# Mutations in a minibinder against hypoxanthine phosphoribosyltransferase

The target was hypoxanthine phosphoribosyltransferase, a purine salvage enzyme, from an Armatimonadota bacterium.

Target sequence: MAHFWEREIERIILTADQIRDAVQRLGEQITKDYQGKELHVVGVLRGATLFTAELVQAIDLPLTMDFIGITSYTPSARGVVRITKDLDESIQRRHVLVTECIVDTGLTLSYILRNLQTREPASIAVCALLDKYVRRIIDVPIAYRGFELPYVFVVGYGLDWHQRYRNLPFIATLKPEVLEGNAQQARQR

The starting design was a 66-residue minibinder: MIILRLFPKSAIIETKDGTYELPIEFSELSDNGEPPSESFDKFLKKVKEVKKKYPGEIMIPEFEND

The target site consisted largely of loops, around Ser72–Val81, Ile102–Gly106, Lys132–Asp139 and Tyr151–Trp161, together with a helix bearing Leu107, Tyr111 and Arg114. All structures and binding outcomes described here were predicted, and none was measured.

Each design was made from the working design, the best so far, and its mutations were kept only if it was predicted to bind better. Below, residues numbered up to 66 are the binder's, and higher numbers are the target's.

## F7L/F40L/L44E

Predicted binding of the F7L/F40L/L44E variant was far weaker than that of the starting design. Binder Phe7 had rested against target Arg78, while Phe40 and Leu44, in the binder's first helix, both lay against Arg135. The variant could not be placed reliably, so the loss could not be traced to particular contacts.

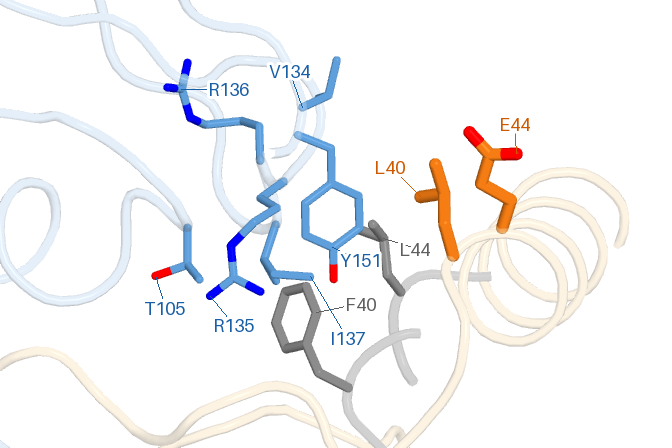
F40L and L44E near target Thr105, Arg135 and Ile137, with the variant laid onto the earlier pose (old side chains gray, new ones orange, target residues blue). Dashes in these pictures mark polar contacts in a single prediction; some don't hold up in repeat predictions, and the text doesn't count them.

## P8K/E34Y

Following P8K/E34Y, predicted binding was enhanced, and this became the working design. Lys8 kept proline's contact with target Thr74 and added a backbone hydrogen bond to Ala77, plausibly helped by the amide hydrogen that proline lacks. Tyr34 packed against target Trp161, which glutamate had only grazed. Either loop mutation could have supplied the gain.

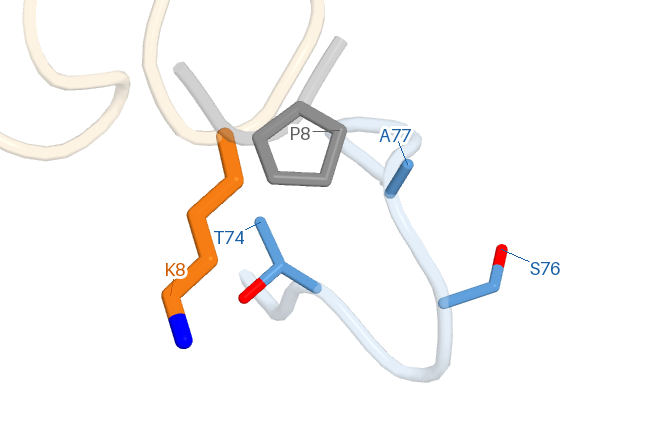
P8K beside target Thr74, Ser76 and Ala77.

## K8R/F63Y

The K8R/F63Y form was predicted to perform on a par with the working design and was not kept. Arg8 retained the backbone bond to target Ala77 and added hydrogen bonds to Thr74, without evident benefit. Tyr63, on a binder strand, covered Val81, Leu107 and Tyr111 just as phenylalanine had.

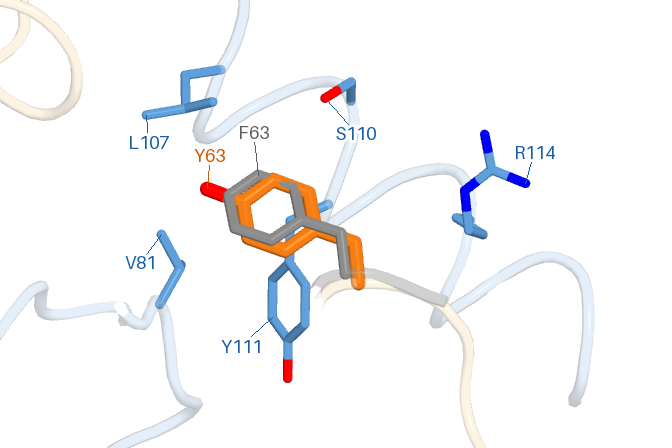
F63Y among target Val81, Leu107 and Tyr111.

## G33E/P35W

For G33E/P35W, computed binding was far weaker than that of the working design. The backbone of binder Gly33 had hydrogen-bonded to target Asp104, whereas Glu33 brought a like charge close to it. Trp35 lost proline's seat against Phe153, Trp161 and Leu179, and the binder shifted. Both repulsion and bulk may have contributed.

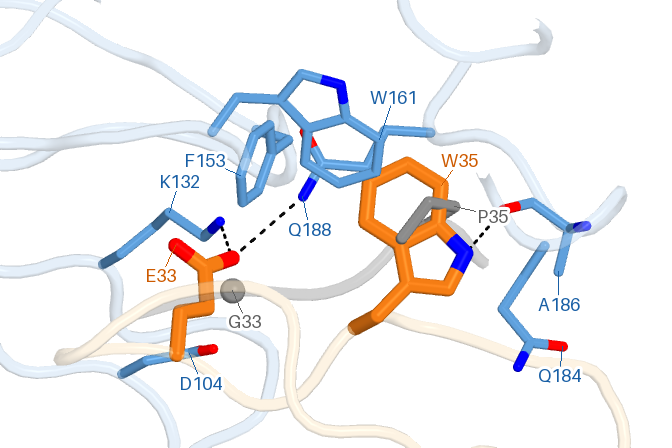
G33E and P35W near target Asp104, Phe153 and Trp161, with the old binder laid onto the new pose.

## P36S/D41E

Following P36S/D41E, predicted binding was greatly reduced. Ser36 kept proline's packing on target Tyr151 and added a hydrogen bond to it, but the longer Glu41 lost aspartate's bond to that residue. The binder moved, and Lys8 lost its backbone bond to Ala77. The local exchange did not readily explain so large a loss.

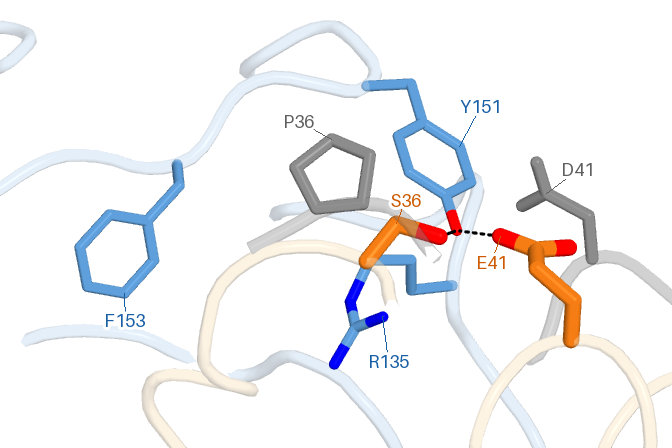
P36S and D41E beside target Arg135, Tyr151 and Phe153.

## P35L/F40Q/I58F

The P35L/F40Q/I58F form was predicted to perform far worse than the working design. It altered three nonpolar contacts: binder Pro35 on target Phe153, Trp161 and Leu179; Phe40 on Thr105, Arg135 and Ile137; and Ile58 on Ile138. No dependable pose emerged, although polar glutamine would be expected to replace a phenyl ring poorly.

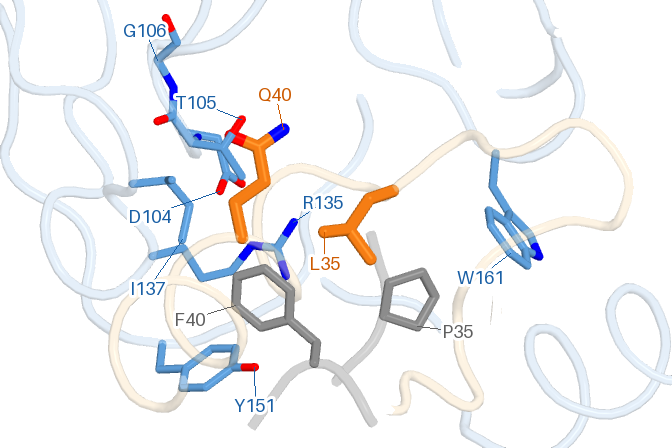
P35L and F40Q near target Thr105, Arg135, Ile137 and Trp161, with the variant laid onto the earlier pose.

## F40D/V47W

Modelled binding of F40D/V47W was weaker than that of the working design. In the binder helix, Asp40 formed a salt bridge with target Arg135 but gave up phenylalanine's packing. Trp47 kept valine's contact with Ile137 and hydrogen-bonded to its backbone. The pose shifted, and the new polar contacts apparently did not repay the packing lost.

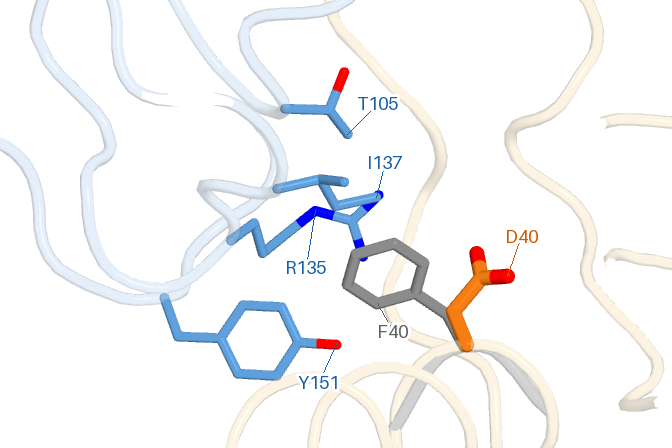
F40D near target Thr105, Arg135 and Ile137.

## P36W/L44T

Following P36W/L44T, predicted binding fell sharply. Trp36 still lay on target Tyr151, but Thr44 touched Ile137 in place of leucine's partner, Arg135. The binder shifted, and its Leu6 lost a backbone bond to Gly79. Threonine may have been too short to reach the arginine, though the bulky tryptophan could also have displaced the binder.

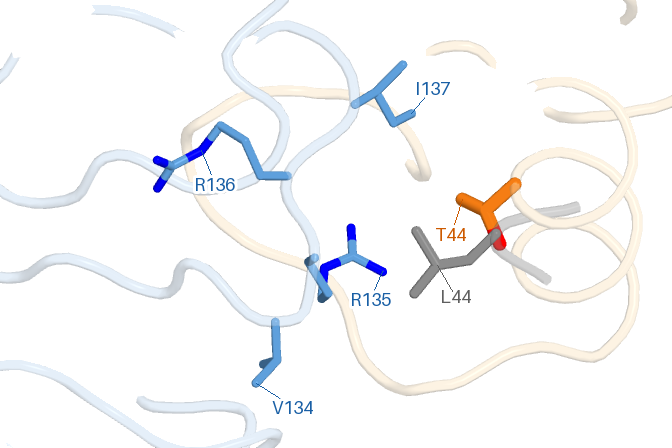
L44T beside target Arg135 and Ile137.

## L44V/E62N

The L44V/E62N form was expected to bind far worse than the working design. Val44 touched both Arg135 and Ile137 of the target, while Asn62 lost glutamate's marginal contact with Arg78. The pose again moved, drawing Lys8 from Thr74 and Ala77. The local contacts explained little, although valine's branching suits a helix less well than leucine's.

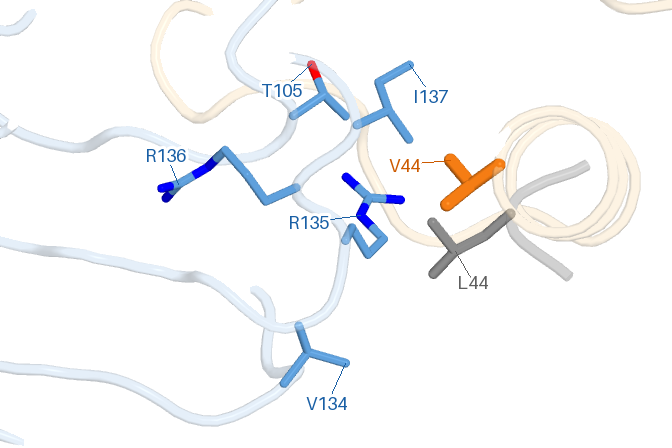
L44V beside target Arg135 and Ile137.

## G33M/P35W

Predicted binding of G33M/P35W was weaker than that of the working design. Met33 lost glycine's backbone bond to target Asp104, and Trp35 retained only Trp161 of proline's partners. This design differed from G33E/P35W only at position 33 and lost less, suggesting that a negative charge beside Asp104 had carried an additional cost.

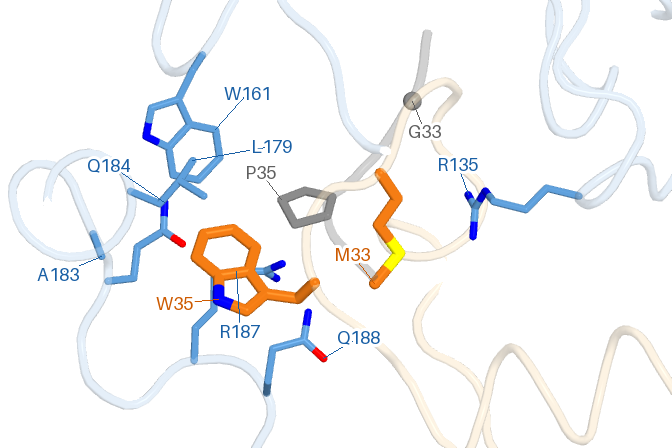
G33M and P35W with target Arg135, Trp161 and Leu179.

## K8V/D31N

Following K8V/D31N, predicted binding was essentially unaltered, and the working design stood. Val8 preserved the backbone bond to target Ala77, which therefore did not require a basic side chain. Binder Asp31 had hydrogen-bonded along the target backbone from Asp104 to Leu109, and Asn31 abandoned this network. New bonds from Ser30 to Ser72, and from Asn32 to Glu100 and Ile102, may have compensated.

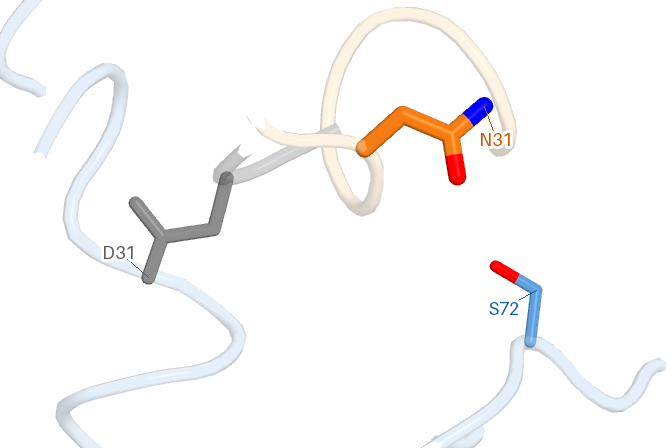
D31N near target Ser72, with the old binder laid onto the new pose.

## L29W/D31Y

The L29W/D31Y form was predicted to perform far worse than the working design. Trp29 still touched target Leu107 but lost the backbone bond to Thr105. Tyr31 gave up aspartate's network, this time without new hydrogen bonds from its neighbours. Two large rings probably fitted poorly where the binder loop approached the target backbone.

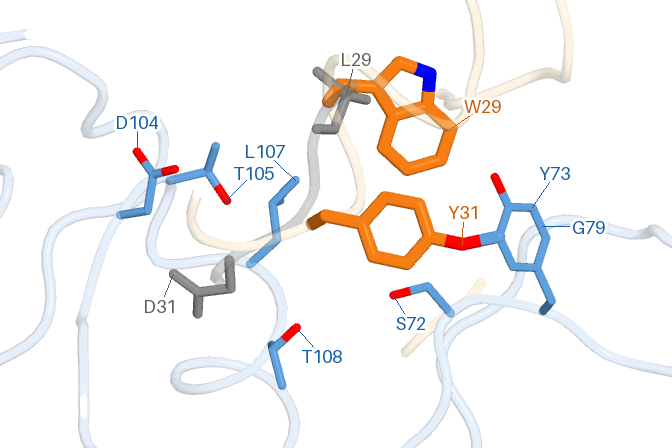
L29W and D31Y near target Asp104, Thr105 and Leu107.

## S30I/G33K

Computed binding of S30I/G33K was stronger than that of the working design, which it replaced. Ile30 packed on target Ser72, whereas serine had made a backbone bond to Arg135. Lys33 lost glycine's bond to Asp104 and made only glancing contacts, though its charge may have suited that acidic neighbourhood. Binder Asp31 also gained a hydrogen bond to Thr105. The two mutations' contributions could not be separated.

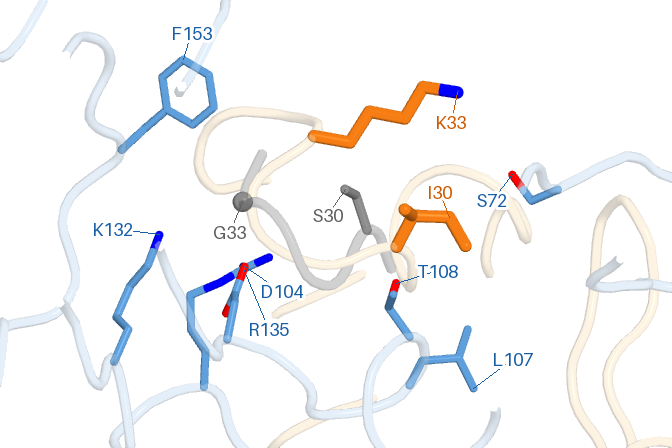
S30I and G33K near target Ser72, Asp104 and Phe153.

## I30H/D31H

Following I30H/D31H, predicted binding was greatly reduced. His30 added a hydrogen bond to target Ser72, but His31 merely rested on Asp104, losing aspartate's bonds along Asp104–Thr108. Binder Pro35 also left Phe153, Trp161 and Leu179. A ring at position 31 may again have disturbed the fit of the loop.

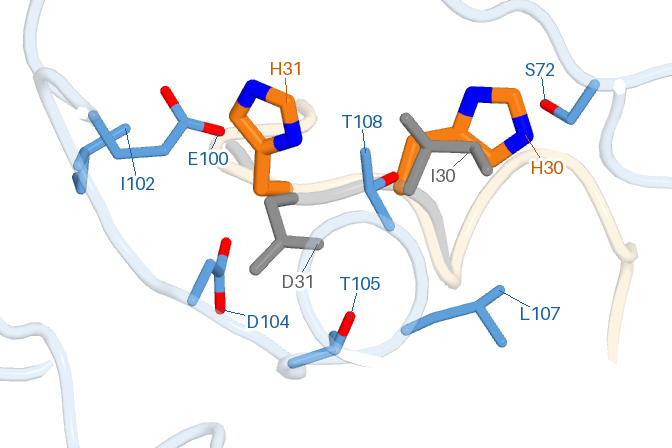
I30H and D31H near target Ser72, Asp104 and Thr108.

## F40M/K51Q/F63L

The F40M/K51Q/F63L form was expected to bind far worse than the working design. Met40 retained target Arg135 but lost Thr105 and Ile137, and Leu63 no longer reached Tyr111. Gln51 gave up lysine's salt bridge to Asp139 and its bond to the Ile137 backbone. These losses probably accumulated.

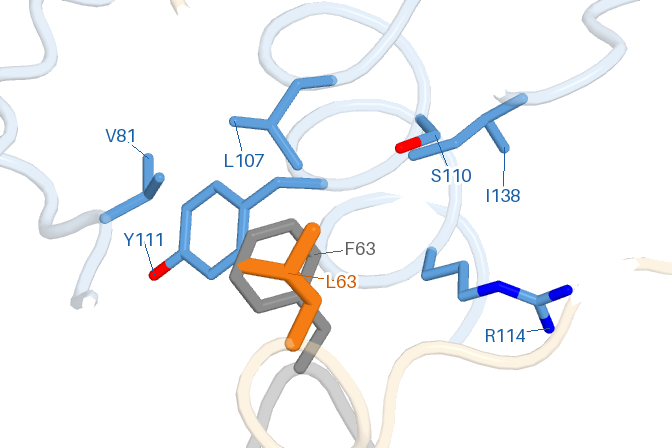
F63L among target Val81, Leu107 and Tyr111.

## P35T/L44K

Modelled binding of P35T/L44K was far weaker than that of the working design. Polar threonine replaced the proline seated on target Phe153, Trp161 and Leu179, and lysine replaced the leucine against Arg135. Lost packing and charge repulsion were plausible causes, but the pose was too uncertain to confirm either.

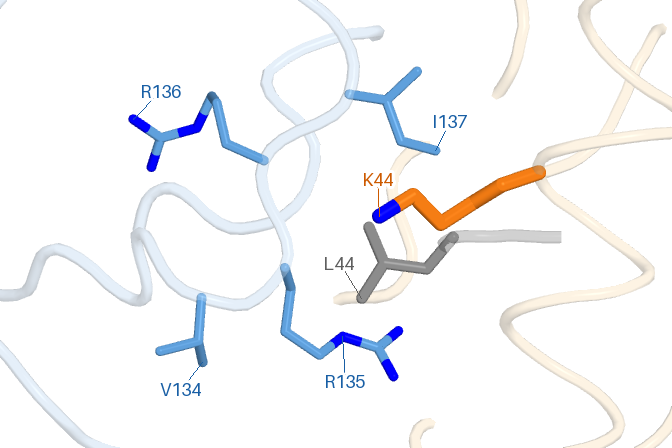
L44K near target Val134, Arg135 and Ile137.

## P36S/D41E/I58K

Following P36S/D41E/I58K, predicted binding was enhanced, and all three mutations were kept. Ser36 hydrogen-bonded to both Arg135 and Tyr151 of the target, while Glu41 again lost aspartate's bond to Tyr151. Lys58 replaced a lightly engaged isoleucine and made no lasting contact, but nearby Met59 and Pro61 settled onto Ile138. P36S/D41E had fared badly before, so its effect apparently depended on I58K, the intervening S30I/G33K, or both.

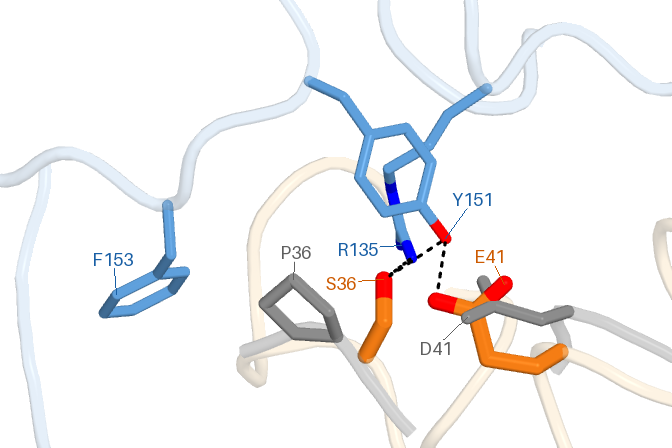
P36S and D41E with target Arg135, Tyr151 and Phe153.

## The final design

The best design carried P8K/S30I/G33K/E34Y/P36S/D41E/I58K. It was predicted to bind far better than the starting design, and its interface was modelled with confidence.

Final sequence: MIILRLFKKSAIIETKDGTYELPIEFSELIDNKYPSSESFEKFLKKVKEVKKKYPGEKMIPEFEND

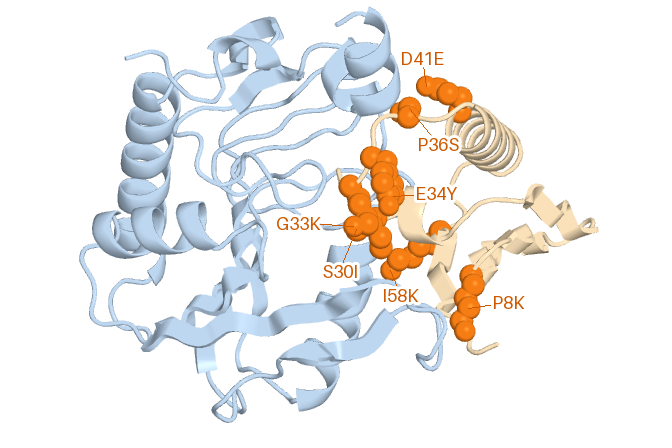
The final complex, with the target pale blue, the binder pale orange and the side chains that differ from the start as orange spheres.

## What the predictions favored

Because mutations were always combined, the preferences at single positions remained inferences. The predictions most consistently favored keeping binder Pro35 against target Phe153, Trp161 and Leu179, and Phe40 and Leu44 against the surface around Arg135. Every design replacing one of these fared worse, even with another nonpolar residue, which suggested that shape mattered as well as hydrophobicity. An aromatic ring at position 63, phenylalanine or tyrosine, suited target Val81, Leu107 and Tyr111.

At the target's Asp104–Thr108 backbone, the predictions favored a small polar residue at position 31: aspartate bonded extensively, and asparagine was tolerated. Position 8 accepted lysine, arginine or valine, each allowing a backbone bond to Ala77. Predicted gains also came with Tyr34 on Trp161, Ile30 on Ser72, Lys33 and, in the right background, Ser36 bonded to Arg135 and Tyr151.

The predictions disfavored rings at position 31, a negative charge at position 33 beside Asp104, and polar contacts gained at the expense of the binder helix's packing on Arg135 and Ile137.